An arginine on one of the target's helices offers a positive charge and hydrogen-bond donors beside the exposed edge of a strand. The target is a bacterial bifunctional isochorismate lyase/aryl carrier protein, possibly just one domain of it, and the binder is a 94-residue minibinder. All structures and binding outcomes here are computed, and none has been tested by experiment.

Target sequence: MPIPAITPYPMPQDLDRPAGGPSWRPDPRRAALLIHDMQRFFTRALPAGSSPTTTLLTNIARVRDAAGRHGMPVFYSAQPGGATRADRGLLHDLWGPGMRAVPEDRDIDPALAPRAGDVVIRKTRWSAFHGTGLAARLAAAGRDQLIVCGVFAHLGCLFTAADAFTRDIAPFLVADAVADFTPDEHRAALAFAARRFAVTPVTDRLLAALDEG

Starting binder: MSEEDLEEVFEVLDEALKQMSDIDFRLLHIIEDFDPDEDGGVTLEYRFVDENGNEFSIVINLKEFGFTPEELRNYAIFAAAIDKFVKEYLKRKK

Predicted complex (target, then binder):
């Protein structure tokens, strides 16, 4: 089942941090980067050549470059395609099998192709932690902060950030390095996360903090 | 011992990489499937591309090397060592 084409919308900018929300500071020696589900199946739904797509791709690349400069581990999550009901569980009931197991669907968007040493974690549910080695990889690397970029903000990105929080891994959901089906869903995800379990910096602030830490 | 199992992984991986020594290739990335409590185990797939754009993979299933289920749950230390081995091999190949 294809994802409906997404109408262009302005990328959210500097959002106020809610009173009482988390104020953790990113530290390049504690953090790892997750680029969530930036696969062709999903990115094909984003509006070509316009917002939020152009900003999304640019900002993820900037965060990835910073991760490289600081020696931070970089992970990608990706759905395998052709998933059975046993693999996807209830997501199969809602969305069917999802993407096909062909490069045109399952491959990471060429604009953000993984680099040597990056790890692509195959996942079948919304959270990148569910049924994956992500938590073990972070623990082995001594990383207890997770920077989350990618798609879609109110689904896999949000639930991965919430799961990180539950595991005592401080999540940073990058406000202008995620995208969603609509601007309302995008902002709602950011507002909910910022109130309860995540820091939601814009890319410029994240990068400045990493460079100072 | 997990150290001896890791050395066996290195030997298998070295053999597989040497079979490709006649061509120029680079690492694209690593794909991992994590299922330590099932018959599938923990699988690390190292994906490469040669100078002509042909892709190939070397697949390591840690369960096949005598790691216990407990070791597989903590596989990430072993995976980091394996990742480093692949990277070092490629540096020497240049």
């Amino acid at each position: 089942m294809p994802i409906p084409a997404i109408t262009p919308y302005p990328m959210p900018q500097d959002l106020d941090r809610p009173a009482g929300g988390p104020s953790w500071r990113p530290d390049p020696r504690r953090a790892a980067l997750l680029i969530h589900d930036m696969q062709r199946f999903f990115t094909r739904a984003l509006p070509a050549g316009s917002s939020p797509t152009t900003t999304l791709l640019t900002n993820i690349a900037r965060v990835r470059d910073a991760a490289g400069r600081h020696g931070m581990p970089v992970f990608y999550s990706a759905q395998p395609g052709g998933a059975t009901r046993a693999d996807r569980g209830l997501l199969h009931d809602l969305w069917g099998p999802g993407m096909r197991a062909v490069p045109e669907d399952r491959d990471i968007d060429p604009a953000l192709a993984p680099r040597a040493g990056d790890v692509v974690i195959r996942k079948t549910r919304w959270s990148a932690f569910h049924g994956t080695g992500l938590a073990a990889r972070l623990a082995a690397a001594g990383r207890d902060q997770l920077i989350v970029c990618g798609v879609f903000a109110h689904l896999g990105c949000l639930f991965t950030a919430a799961d990180a929080f539950t595991r005592d891994i401080a999540p940073f959901l990058v406000a202008d390095a995620v995208a969603d089906f609509t601007p309302d869903e995008h902002r709602a995800a950011l507002a909910f996360a910022a109130r309860r379990f995540a820091v939601t910096p814009v890319t410029d602030r994240l990068l400045a903090a990493l460079d100072e830490g | 011992m997990s150290e001896e199992d890791l050395e066996e992984v290195f030997e298998v991986l070295d053999e597989a990489l040497k079979q490709m020594s006649d061509i120029d290739f680079r690492l694209l990335h690593i794909i991992e499937d994590f299922d330590p409590d099932e018959d599938g185990g923990v699988t690390l797939e190292y994906r490469f591309v040669d100078e002509n754009g042909n892709e190939f993979s070397i697949v390591i299933n840690l369960k096949e090397f005598g790691f216990t289920p407990e070791e597989l749950r903590n596989y990430a230390i072993f995976a980091a060592a394996i990742d480093k081995f692949v990277k070092e091999y490629l540096k020497r190949k240049k």

The arginine is R137, and every residue numbered above 100 belongs to the target. The binder's first strand pairs with the target's D118 to R122, while its second helix lies against the target helix carrying R137. Each variant is built on and compared with the incumbent, the best design so far.

Problem: The binder's A80, in the second helix, has no steady contact with the target. How does A80L fare?

Solution: It ranks worse. The variant has no reliable modeled placement, so contacts cannot explain why.

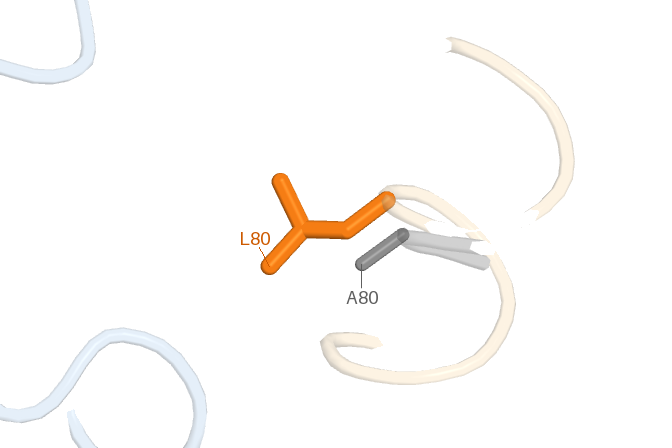
A80L overlaid on the earlier pose, with the old side chain gray, the new one orange, and no target residue (blue in these close-ups) near enough to draw. In every panel, a dashed line is a polar contact in that particular model; only those that persist from model to model count as bonds in the text.

Problem: The binder's E32, in the first strand, makes backbone hydrogen bonds with V120 and R122 and a salt bridge with R137. What does E32N do?

Solution: It is predicted to diminish binding, and the docking becomes uncertain. Asparagine is shorter and neutral, so losing the salt bridge is a likely cause.

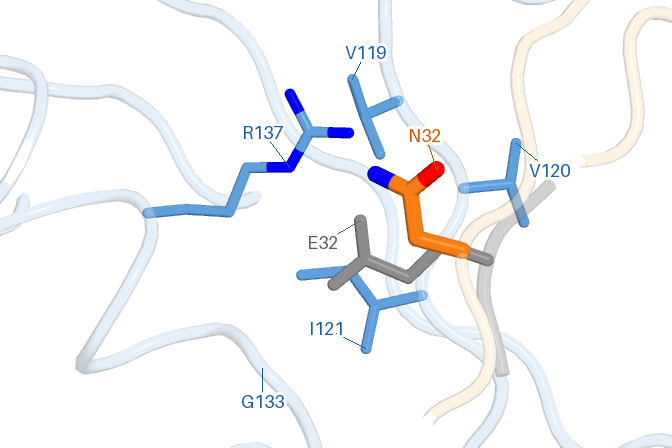
E32N overlaid on the earlier pose, near the target's I121, G133 and R137.

Problem: Further along the strand, the binder's F34 rests on T132 and G133. What follows from F34P?

Solution: The variant is predicted to bind worse and has no dependable pose. Proline removes the aromatic surface and constrains the backbone, and either could be responsible.

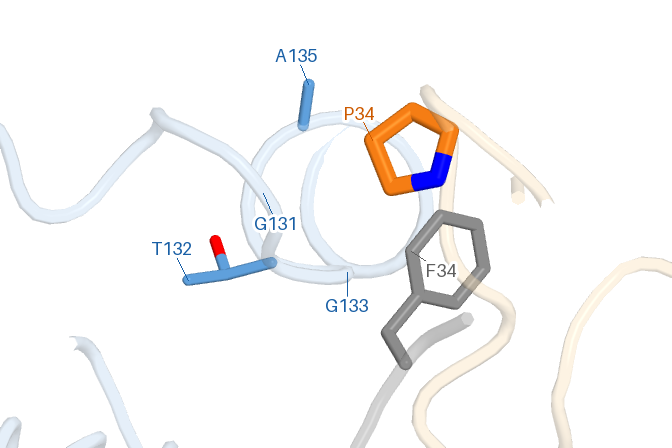
F34P overlaid on the earlier pose, near the target's G131, T132 and G133.

Problem: The binder's A76, in the second helix, sits against A136 and R137. What is the effect of A76G?

Solution: It is predicted to be helpful and gives a new incumbent. G76 only grazes A136 and A140, while E32 now packs against R137. Removing the methyl group may let the helices settle together differently, outweighing glycine's usual cost to a helix.

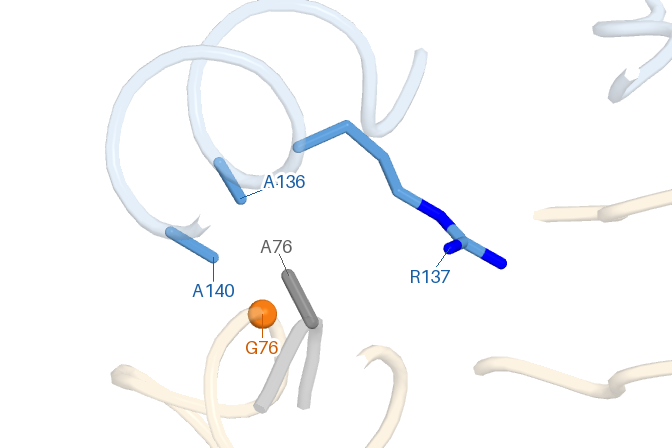
A76G with the target's A136, R137 and A140.

Problem: The binder's E32 now bonds to the V120 backbone and meets R137 through both packing and charge. How does E32Y compare?

Solution: It ranks far worse, with no trustworthy placement. Tyrosine could stack on an arginine, but it lacks the negative charge and may be too bulky here.

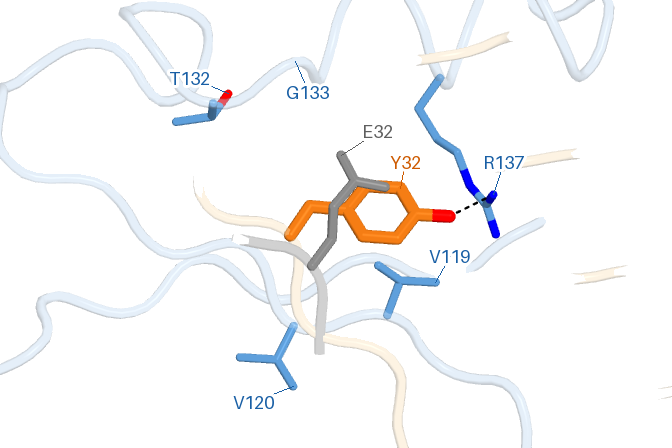
E32Y with the target's V120, G133 and R137.

Problem: The binder's I30 pairs its backbone with D118 and V120 and lays its side chain on V119. What happens with I30L?

Solution: The variant is predicted to bind far worse, and its position on the target is unresolved. Isoleucine branches at the beta carbon and favors strands more than leucine does, which may matter at this paired edge.

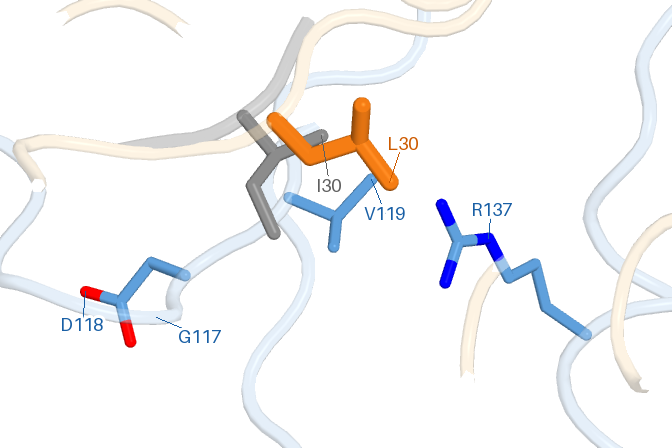
I30L overlaid on the earlier pose, near the target's G117, D118 and V119.

Problem: The binder's E32 still bonds to V120 and pairs with R137. Where does E32S rank?

Solution: It ranks worse, without a credible pose. Serine is polar, but probably too short, as well as uncharged, to replace glutamate opposite R137.

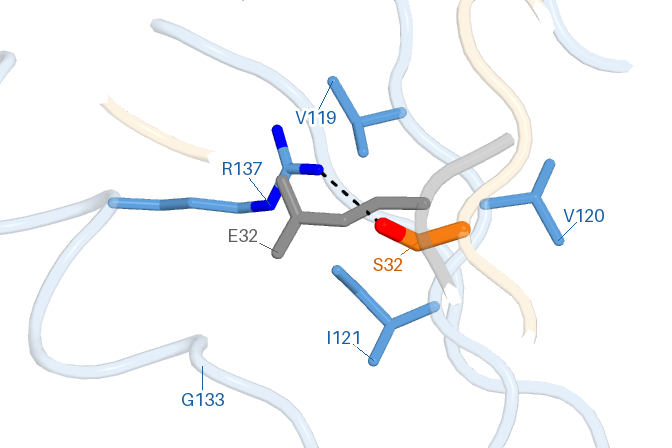
E32S with the target's I121, G133 and R137.

Problem: The binder's K87, in the second helix, just brushes G117. What does K87M do?

Solution: It is predicted to boost binding greatly and joins A76G in the incumbent. M87 makes no steady target contact, so the effect seems indirect. E32 trades its packing on R137 for packing on I121 and gains a hydrogen bond to the G133 backbone, while the binder's Y75 switches its hydrogen bond from that backbone to R137. Removing a positive charge near an arginine-rich surface may help, as may better packing within the binder.

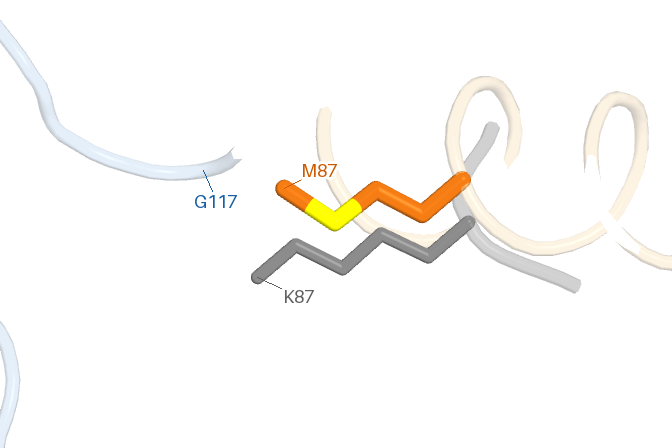
K87M with the target's G117.

Problem: With M87 present, the binder's I30 touches G117 and V119 and pairs with D118 and V120. How does I30L fare here?

Solution: It is predicted to be very harmful. L30 keeps the backbone bonds and V119 but leaves G117. E32 loses I121 and its bond to G133, and F34 loses G131, suggesting that the altered shape disturbs the fit further along the strand.

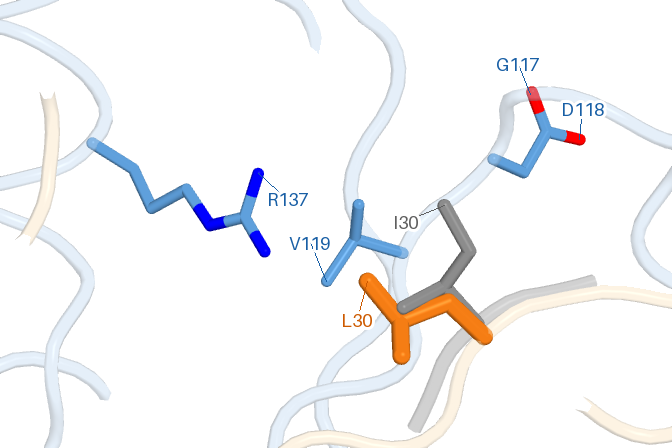
I30L with the target's G117, D118 and V119.

Problem: The binder's Y75, in the second helix, lies on G133 and R137 and hydrogen-bonds to the arginine. What is expected of Y75E?

Solution: It is predicted to diminish binding. E75 only skims A136 and forms no salt bridge, although E32 regains its packing on R137. The ring's broad surface seems more useful here than another negative charge.

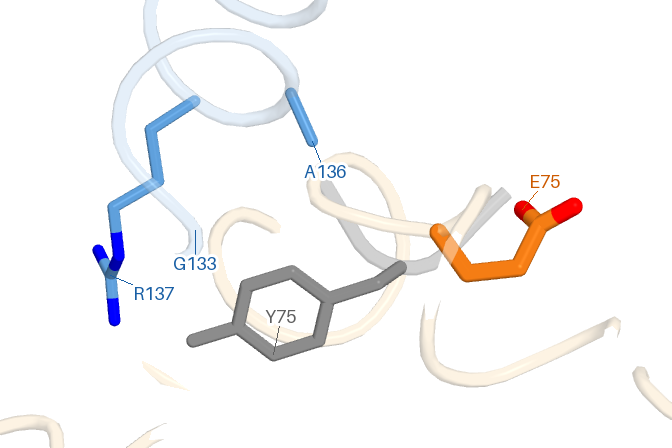
Y75E with the target's G133, A136 and R137.

Problem: The binder's E32 now pairs with V120 and R122, touches I121, bonds to the G133 backbone and forms its salt bridge with R137. What does E32R bring?

Solution: The variant ranks far worse and cannot be placed with confidence. Reversing the charge probably turns attraction to R137 into repulsion.

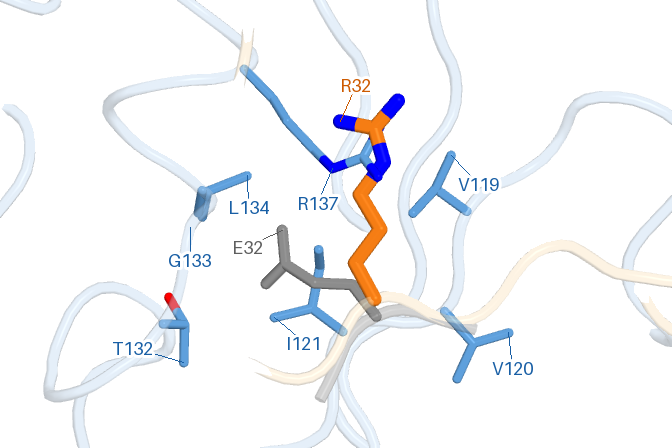
E32R overlaid on the earlier pose, near the target's I121, G133 and R137.

Problem: The binder's A80 still lacks a steady target contact. How does A80L fare alongside A76G/K87M?

Solution: This time it is predicted to bind better, and it is carried forward. L80 reaches A140 and A141, plausibly covering a small nonpolar patch, although Y75 loses its bond to R137. The same substitution ranked worse in the starting binder, so it depends on A76G, K87M or both.

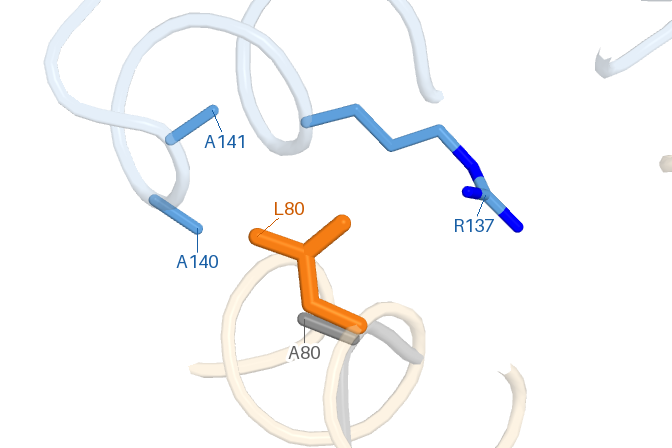
A80L with the target's R137, A140 and A141.

Problem: The binder's E32 retains its strand pairing and its contacts with I121, G133 and R137. What is the effect of E32L?

Solution: It is predicted to be very harmful, leaving no convincing pose. Leucine might pack on I121, but its side chain can form neither the hydrogen bond nor the salt bridge.

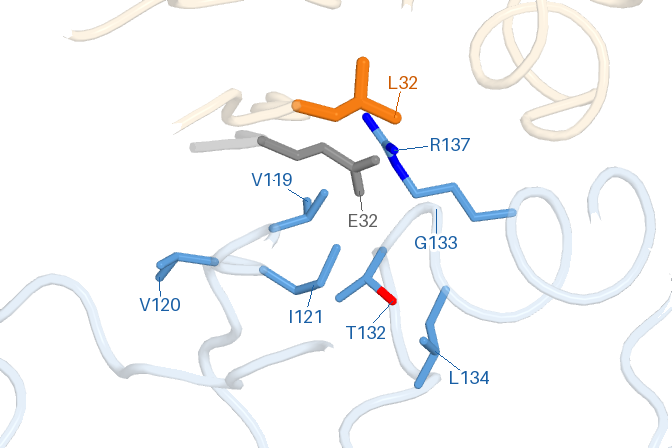
E32L overlaid on the earlier pose, near the target's I121, G133 and R137.

Problem: The binder's D33, in the first strand, lies against R122, without the salt bridge it made in the starting design. How does D33S compare?

Solution: It ranks better and enters the incumbent. S33 still touches R122, Y75 recovers its bond to R137, and the binder's L27 loses contact with A116. A charge seems unnecessary here, though the contacts do not clearly explain the gain.

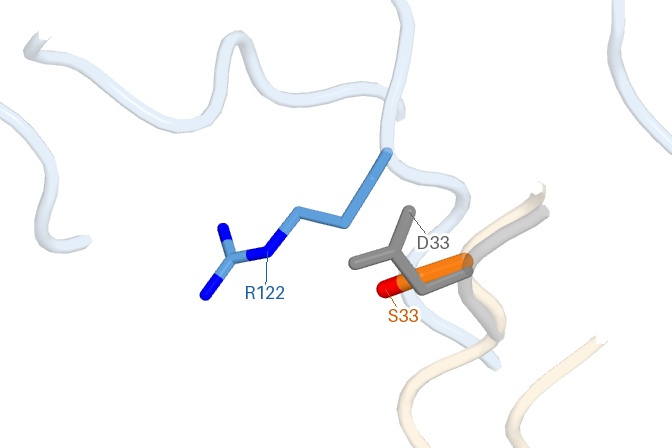
D33S with the target's R122.

Problem: The binder's I30 pairs with D118 and V120 and rests on V119. What does I30L do now that L80 and S33 are present?

Solution: It is predicted to bind worse. L30 keeps those contacts, but Y75 loses its bond to R137 as E32 packs against that arginine. Side-chain shape again appears to influence the fit some distance away.

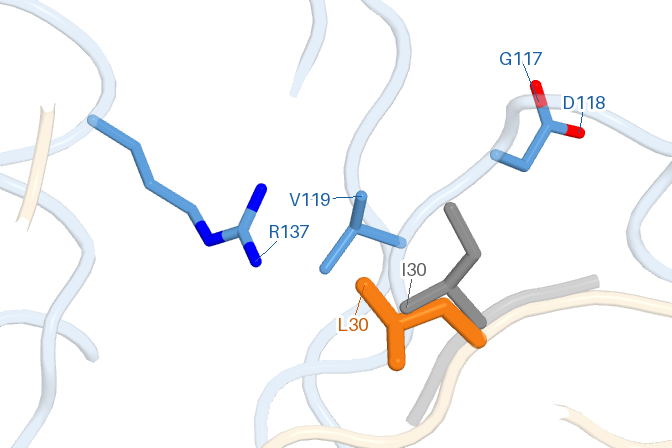
I30L with the target's D118, V119 and R137.

Problem: Next to S33, the binder's E32 keeps its strand pairing and still meets I121, G133 and R137. How does E32L fare in this setting?

Solution: It is predicted to diminish binding sharply, and the docking is again unreliable. Every replacement tried here removes the carboxylate, the likeliest common cause.

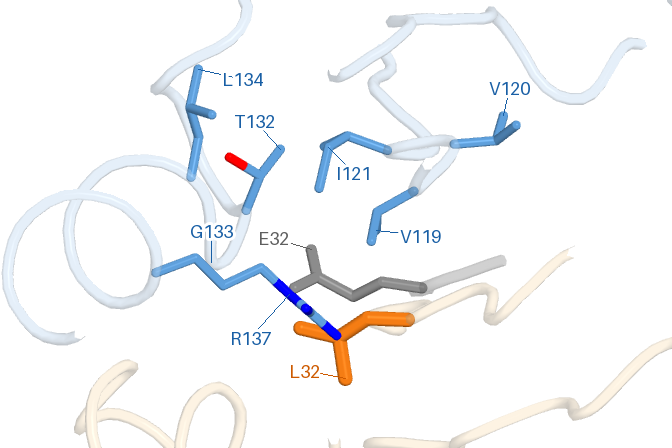
E32L overlaid on the earlier pose, near the target's I121, G133 and R137.

Problem: The binder's L80 covers A140 and A141. What follows from L80V?

Solution: The variant ranks far worse. V80 reaches only A140, F34 loses G133, and Y75 moves its hydrogen bond from R137 to the G133 backbone. Valine is probably too short to span the patch, and it also suits helices less well.

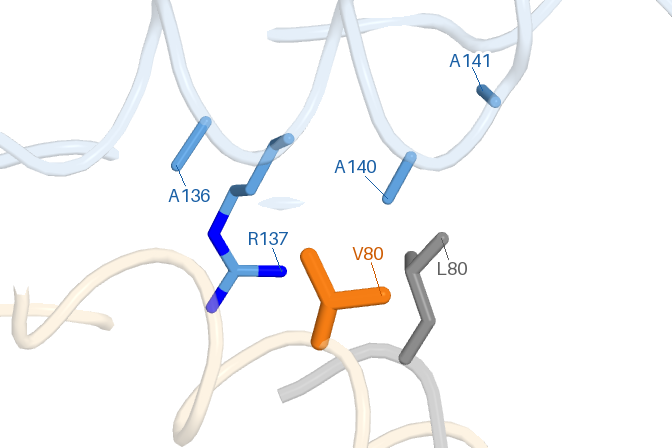
L80V with the target's R137, A140 and A141.

The best design overall carries D33S/A76G/A80L/K87M. It is predicted to bind far better than the starting binder, with a confidently modeled interface.

Final binder: MSEEDLEEVFEVLDEALKQMSDIDFRLLHIIESFDPDEDGGVTLEYRFVDENGNEFSIVINLKEFGFTPEELRNYGIFALAIDKFVMEYLKRKK

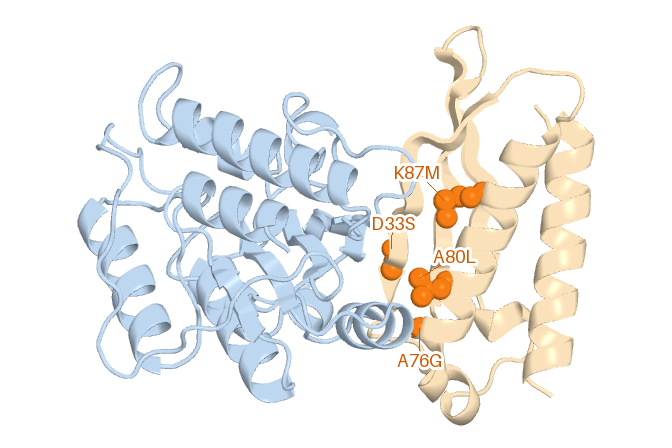
The final complex, with the target pale blue, the binder pale orange and the side chains that differ from the start as orange spheres.

The predictions favor a binder whose strand, from L28 to E32, makes backbone bonds with the target's A116, D118, V120 and R122. On that strand they favor isoleucine at 30 against V119, glutamate at 32 to meet R137 and the G133 backbone, serine over aspartate at 33, and phenylalanine at 34 across G131 to G133. H29 and I31 also touch the target, and D83 forms a salt bridge with R137, but these positions are not varied.

On the binder's helix, the predictions favor tyrosine at 75 beside G133 and R137, glycine at 76 and methionine over lysine at 87. With G76 and M87 in place, they favor leucine at 80 to cover A140 and A141. They argue against a neutral or positive residue at 32, leucine at 30, proline at 34, glutamate at 75 and valine at 80.